# Substitutions in a nanobody against an Ssl1-like domain-containing protein

The target, an Ssl1-like domain-containing protein from Eumetazoa: GIPLKRLYDFNRVFEHHGQVRLGMMRHLYVVVDGSRTMEDQDLKPNRLTCTLKLLEYFVEEYFDQNPISQIGIIVTKSKRAEKLTELSGNPRKHIASLKKAVDMTCHGEPSLYNSLSIAMQTLKLVFYIYYL

The starting nanobody, numbered sequentially along its chain: QVKLEESGGGLVQAGRSLRLSCAASEHPFSNYGMGWFRQAPGKERESVAVIDSSGSRTSYADSVKGRFTISRDNAKKTLYLQMNSLKPEDTAVYYCAAIHVDNPLDESWGQGTQVTVSS

Here is the predicted structure of the unmutated complex.
Amino acid sequence: GIPLKRLYDFNRVFEHHGQVRLGMMRHLYVVVDGSRTMEDQDLKPNRLTCTLKLLEYFVEEYFDQNPISQIGIIVTKSKRAEKLTELSGNPRKHIASLKKAVDMTCHGEPSLYNSLSIAMQTLKLVFYIYYL
Amino acid sequence: QVKLEESGGGLVQAGRSLRLSCAASEHPFSNYGMGWFRQAPGKERESVAVIDSSGSRTSYADSVKGRFTISRDNAKKTLYLQMNSLKPEDTAVYYCAAIHVDNPLDESWGQGTQVTVSS
Repeated sequence: GIPLKRLYDFNRVFEHHGQVRLGMMRHLYVVVDGSRTMEDQDLKPNRLTCTLKLLEYFVEEYFDQNPISQIGIIVTKSKRAEKLTELSGNPRKHIASLKKAVDMTCHGEPSLYNSLSIAMQTLKLVFYIYYL
Repeated sequence: QVKLEESGGGLVQAGRSLRLSCAASEHPFSNYGMGWFRQAPGKERESVAVIDSSGSRTSYADSVKGRFTISRDNAKKTLYLQMNSLKPEDTAVYYCAAIHVDNPLDESWGQGTQVTVSS
């Protein structure tokens, strides 16, 4: 199947005083690898396109199961990380951005550290990270 | 933030029904996903049922599927939980919550309403 990257559970990275634990995943950051090797065509048409199409499907299924949750999407390449989408509970925002991201240039190496740094800037939130 | 007030709780025999209501005071109500959560004595709060801002997507805890129905009326700014076939294990304080679709810091909770199911 599609090379889904390792999943990380960071649900206790930060806890704001007074926040109530819901016992469910509410905030999910998805990190998309946009590095040089994602141009490889061992998956058709290439790894990146395949990953982004599967991520569209994942977003729809995720919100069907978790209708009050929020996703944020981060892309990492060239030893940097950037938000592709802000945290939002609106699946249309994510799907639109993923469709545009098919045209991105894969470059350099990924940075999990910088990806985590972006996710951790949301200090009041318990979040999960999926690396794709 | 949204102000939330639950009502409709009480003491009820197993097998019977209750309908909880949650009235919201903020506009627009349609920017919020909503949910019912419950906490039994000595247990952690758990999700019971959640509904997205438009009402088109819902999700239920396995323990309540087929018995409970969440719904919302955006014109009345009210969230509902229809609880049928109640069991003693449904006994808990039930809380209403509102979560803004785009602002993760905009999360509000009601004070809770007690539901007690006797056998």

All structures and binding outcomes described here are computed predictions, not laboratory measurements.

## I to V at position 99, N to D at position 103

This candidate ranks level with the starting design, which remains the reference. In the binder's CDR3, I99 rests against target R26 and I68, whereas the shorter V99 meets target M25 instead. Binder framework residues F37 and W109 lose touch with target L22. Position 103 only grazes target Q70, whether neutral or charged.

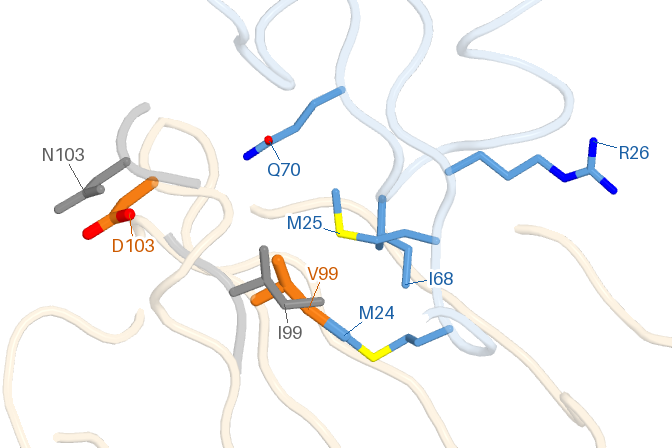
V replaces I99 and D replaces N103 near target M25, R26, I68 and Q70, with old side chains gray, new ones orange and target residues blue. The close-ups each come from a single predicted structure, whose polar contacts are dashed; the discussion ignores those that don't recur across predictions.

## I to V at position 51, R to L at position 57, E to S at position 107

The result ranks far worse, and the model cannot place it reliably. In the reference, CDR2 residue R57 forms salt bridges with target E60 and D64, and CDR3 residue E107 forms one with target R26. Removing both charges is a likelier cause than shortening I51, which only brushes target P67 and I68.

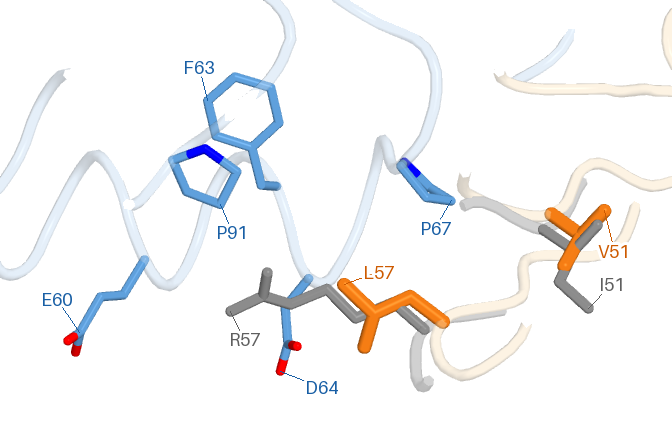
L replaces R57 and V replaces I51, shown with target E60, F63, D64 and P67.

## R to V at position 57, D to T at position 102

Together these substitutions rank far worse, leaving the binding mode uncertain. Valine can neither pair with the target's acidic residues nor match arginine's reach toward target F63. In CDR3, D102 hydrogen-bonds to target S88 and forms a salt bridge with target K93, which neutral threonine cannot reproduce. Either loss could be responsible.

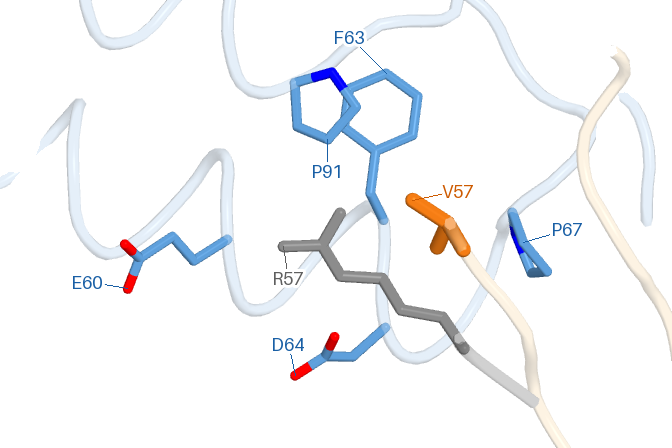
V replaces R57 beside target E60, F63 and D64.

## D to Y at position 102, P to L at position 104

The candidate ranks far worse and finds no dependable position on the target. Tyrosine puts a bulky ring where a small acid paired with target K93. P104 lies against target Q70 and L125, and although leucine is also nonpolar, it lacks the backbone constraint with which proline may shape CDR3.

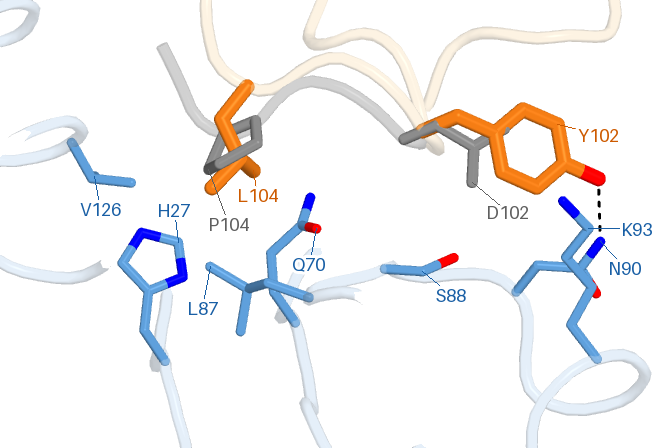
Y replaces D102 and L replaces P104 near target Q70, L87, S88 and K93.

## T to S at position 58, I to T at position 99

This pair ranks worse, so the starting design stays. The binder shifts, T99 meets target M25 instead of R26 and I68, and binder F37 and W109 leave target L22. Valine at 99 changed the same contacts without penalty, so threonine's polarity may be the problem. The CDR2 substitution could also contribute, although position 58 has only faint contact with target P67 before and after.

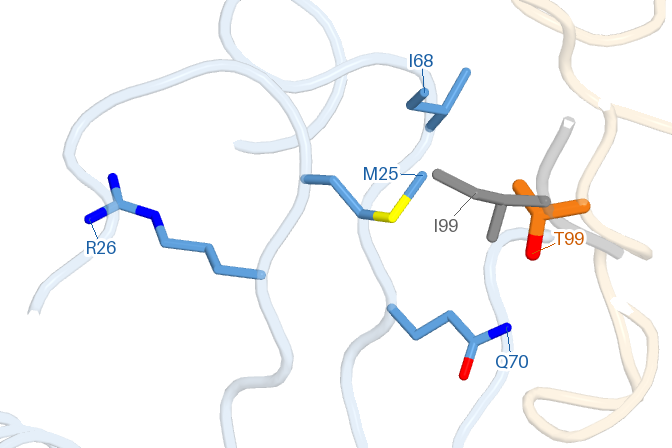
T replaces I99 among target M25, R26, I68 and Q70.

## V to L at position 50, I to F at position 99

The candidate ranks better and becomes the reference, carrying both substitutions forward. In CDR2, L50 keeps valine's contacts with target P67 and I68 and extends to target M24. F99 sets a broader, aromatic surface against target R26 and I68, while binder R57 fits more closely against target D64. Fuller coverage of this largely nonpolar patch plausibly explains the gain, though neither substitution can claim it alone.

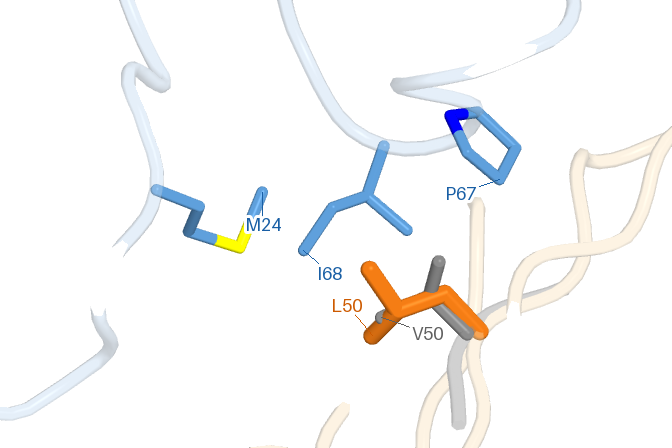
L replaces V50 next to target M24, P67 and I68.

## D to E at position 52, F to W at position 99, N to Q at position 103

All three together rank far worse than the new reference, with no trustworthy model of the complex. Each substitution enlarges a side chain: position 52 in CDR2 against target P67, position 99 against target R26 and I68, and position 103 near target Q70. Crowding is a reasonable guess, but its source cannot be located.

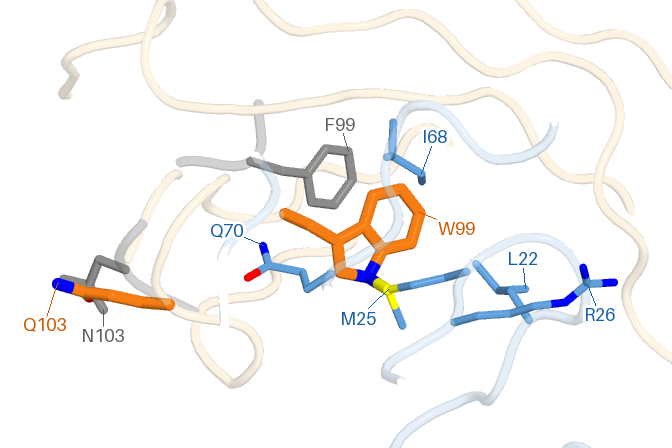
W replaces F99 and Q replaces N103 near target R26, I68 and Q70.

## L to I at position 50, F to I at position 99

This combination ranks far worse, and its placement is unresolved. Isoleucine at 99 was workable in the starting design, so suspicion falls on I50 or on the pairing. Isoleucine branches closer to the backbone than leucine and is longer than valine, a shape that may fit poorly against target M24, P67 and I68.

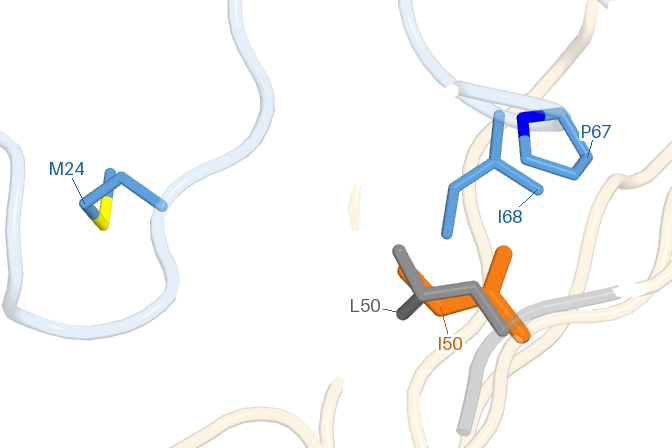
I replaces L50 beside target M24, P67 and I68.

## F to L at position 99, D to N at position 102

Here the design ranks far worse and yields no convincing complex. Asparagine keeps aspartate's size and might still hydrogen-bond to target S88, but it has no charge to pair with target K93. Leucine also removes the ring that covers target R26 and I68, so the charge is not tested alone.

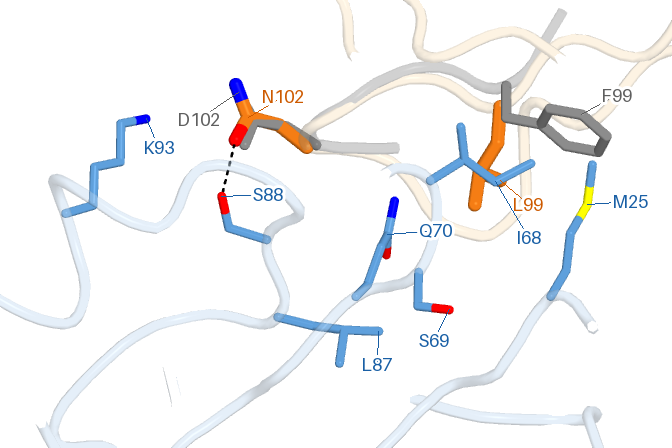
L replaces F99 and N replaces D102 near target I68, S88 and K93.

## D to N at position 52, N to D at position 103, L to Y at position 105

With these substitutions the candidate ranks better, and all three enter the reference. In CDR3, Y105 preserves leucine's contact with target L125 and adds a hydrogen bond to the backbone of target L123. Tyrosine suits such a loop because it offers both a nonpolar ring and a polar group. N52 still rests on target P67 and D103 still skims target Q70, so the contacts do not reveal their share of the gain.

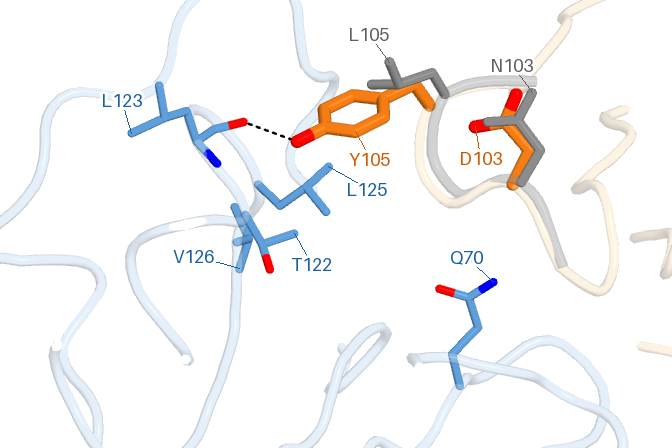
Y replaces L105 and D replaces N103 near target Q70, L123 and L125.

## L to V at position 50, Y to L at position 105

Reverting these positions ranks about the same, and the reference keeps L50 and Y105. V50 gives up target M24 while holding P67 and I68, and L105 retains target L125 without the hydrogen bond. Neither lost contact seems essential, which hints that F99, N52 or D103 contributes to the earlier gains.

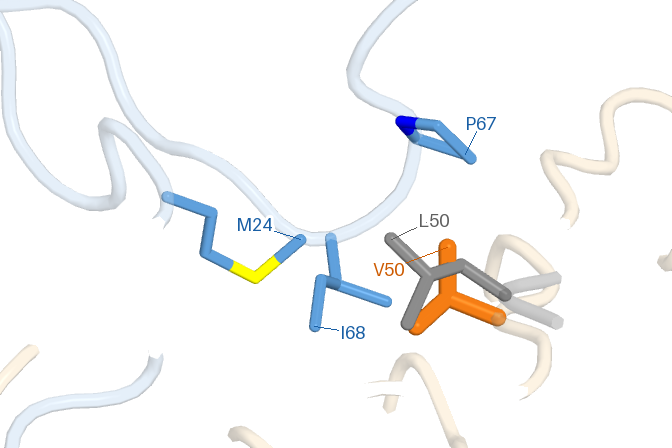
V replaces L50 near target M24, P67 and I68.

## D to Q at position 103, Y to W at position 105, E to T at position 107

This set ranks far worse, and the model settles on no clear arrangement. Tryptophan may be too bulky beside target L123 and L125. In this reference, D103 lies only loosely against target Q70, and E107 against target V20 and R26. Replacing both nevertheless removes two negative charges from CDR3, one near a target arginine.

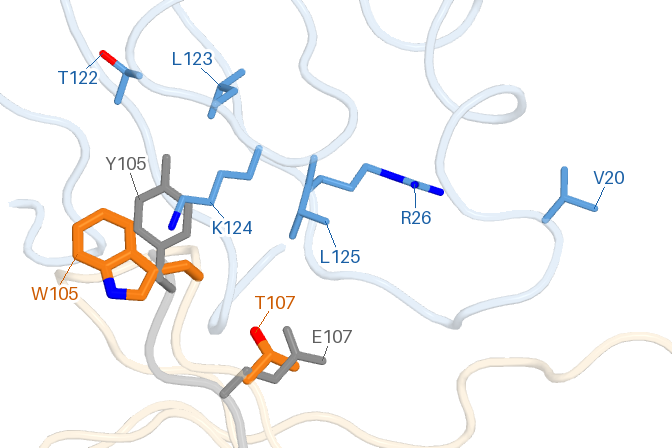
W replaces Y105 and T replaces E107 near target V20, R26, L123 and L125.

## R to H at position 57, V to Q at position 101, P to D at position 104

The candidate ranks far worse. H57 touches target P67 but abandons the salt bridges with target E60 and D64. In CDR3, V101 bonds backbone to backbone with target G89 and nestles against G89 and N90. Q101 loses these contacts, keeping a backbone hydrogen bond to target Q70 and adding one to H27.

D104 leaves target L87, gaining a salt bridge with target R26 and hydrogen bonds to H27, K124 and V126, while binder Y105 loses its hold on target L123 and L125. The new polar contacts apparently cannot repay the losses.

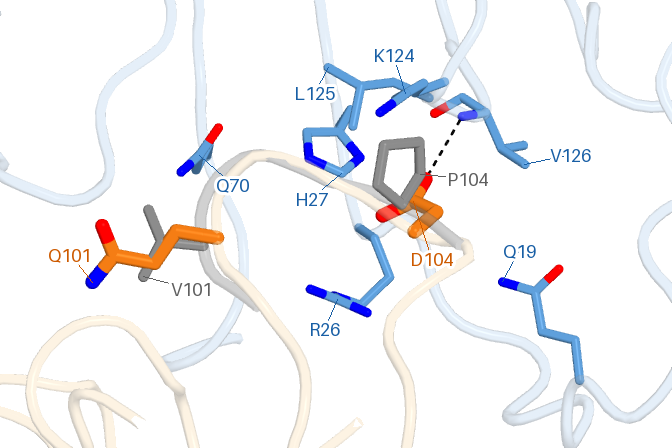
D replaces P104 and Q replaces V101 near target R26, H27, Q70 and K124, with the old binder laid onto the new pose.

## D to Y at position 103, Y to L at position 105

This design ranks worse than the reference. L105 again keeps target L125 and drops the bond to target L123, while binder H100 gains a backbone hydrogen bond to target Q70. Since L105 was tolerated alongside V50, Y103 is the likelier liability. It hardly meets target Q70, so the contacts offer no explanation.

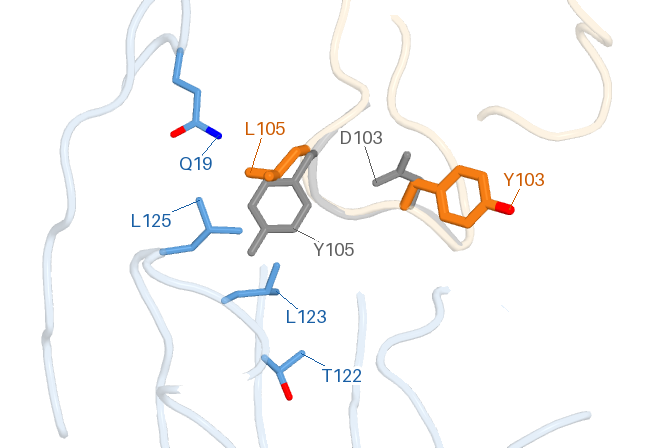
Y replaces D103 and L replaces Y105 near target Q19, L123 and L125.

## P to L at position 28, S to Q at position 59

The pair ranks better and is carried into the reference. In CDR2, S59 by now only leans on target P67. The longer Q59 keeps that contact and hydrogen-bonds to the backbone of target Q65, restoring a link that serine made in the starting design. Binder P104 moves from target L125 to L123, and binder Y105 switches its hydrogen bond to the backbone of target K124. Position 28, in CDR1, has no consistent target contact, though an indirect effect remains possible.

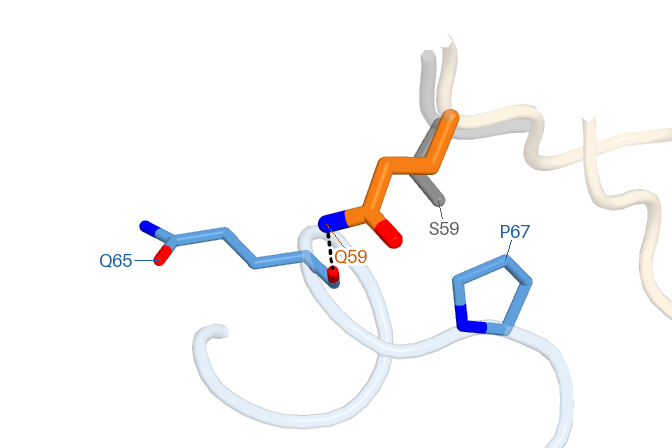
Q replaces S59 beside target Q65 and P67.

## R to Q at position 57, P to L at position 104

The candidate ranks far worse, and neither substitution is kept. Q57 still touches target D64, but a neutral hydrogen bond replaces the salt bridge. L104 keeps target L123 and trades L87 for H27. Binder V101 loses target N90, D102 loses its backbone bond to target Q70, and Y105 loses target L123. These scattered losses suggest that proline helps organize CDR3.

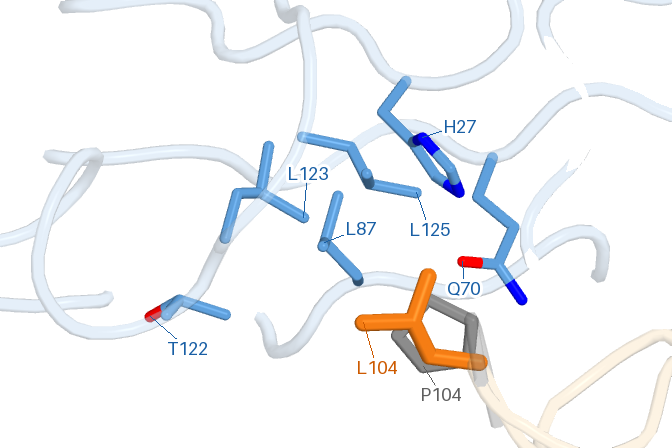
L replaces P104 among target H27, Q70, L87 and L123.

## What the predictions favor

The best design carries L28, L50, N52, Q59, F99, D103 and Y105, and ranks far better than the start, with a confidently predicted interface: QVKLEESGGGLVQAGRSLRLSCAASEHLFSNYGMGWFRQAPGKERESVALINSSGSRTQYADSVKGRFTISRDNAKKTLYLQMNSLKPEDTAVYYCAAFHVDDPYDESWGQGTQVTVSS

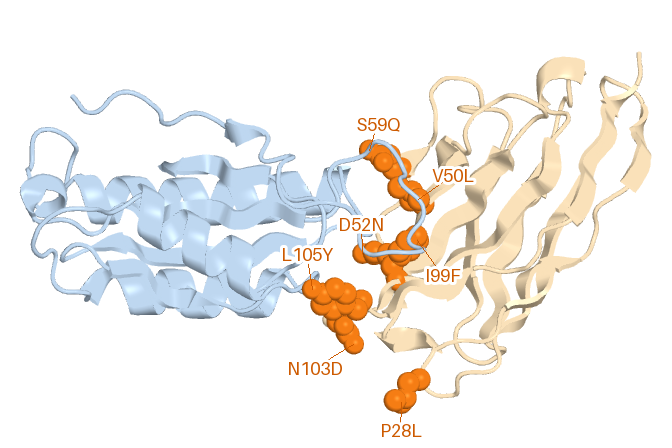
The final complex shows the target in pale blue, the binder in pale orange and side chains that differ from the start as orange spheres.

The predictions favor a nonpolar center with charged partners around it. Binder F99 covers target L22, R26 and I68, helped by leucine or valine at 50 and by framework F37 and W109 against target L22. Binder R57 pairs with target D64, D102 with target K93 and S88, and E107 with target R26 and Q19. Every candidate that removes one of these three charges ranks far worse, although each also carries other substitutions.

The model also favors bonds to the target's backbone: binder Q59 to Q65, V101 to G89, and Y105 to K124. Compact V101 and rigid P104 appear to seat CDR3, with P104 against target L87 and L123. Position 105 accepts tyrosine or leucine against target L125.

Beyond preserving those charges and the proline, the predictions advise against isoleucine at 50, threonine or tryptophan at 99, glutamine at 101, larger residues at 103 and tryptophan at 105. Each appears only in combination, so these cautions remain inferences.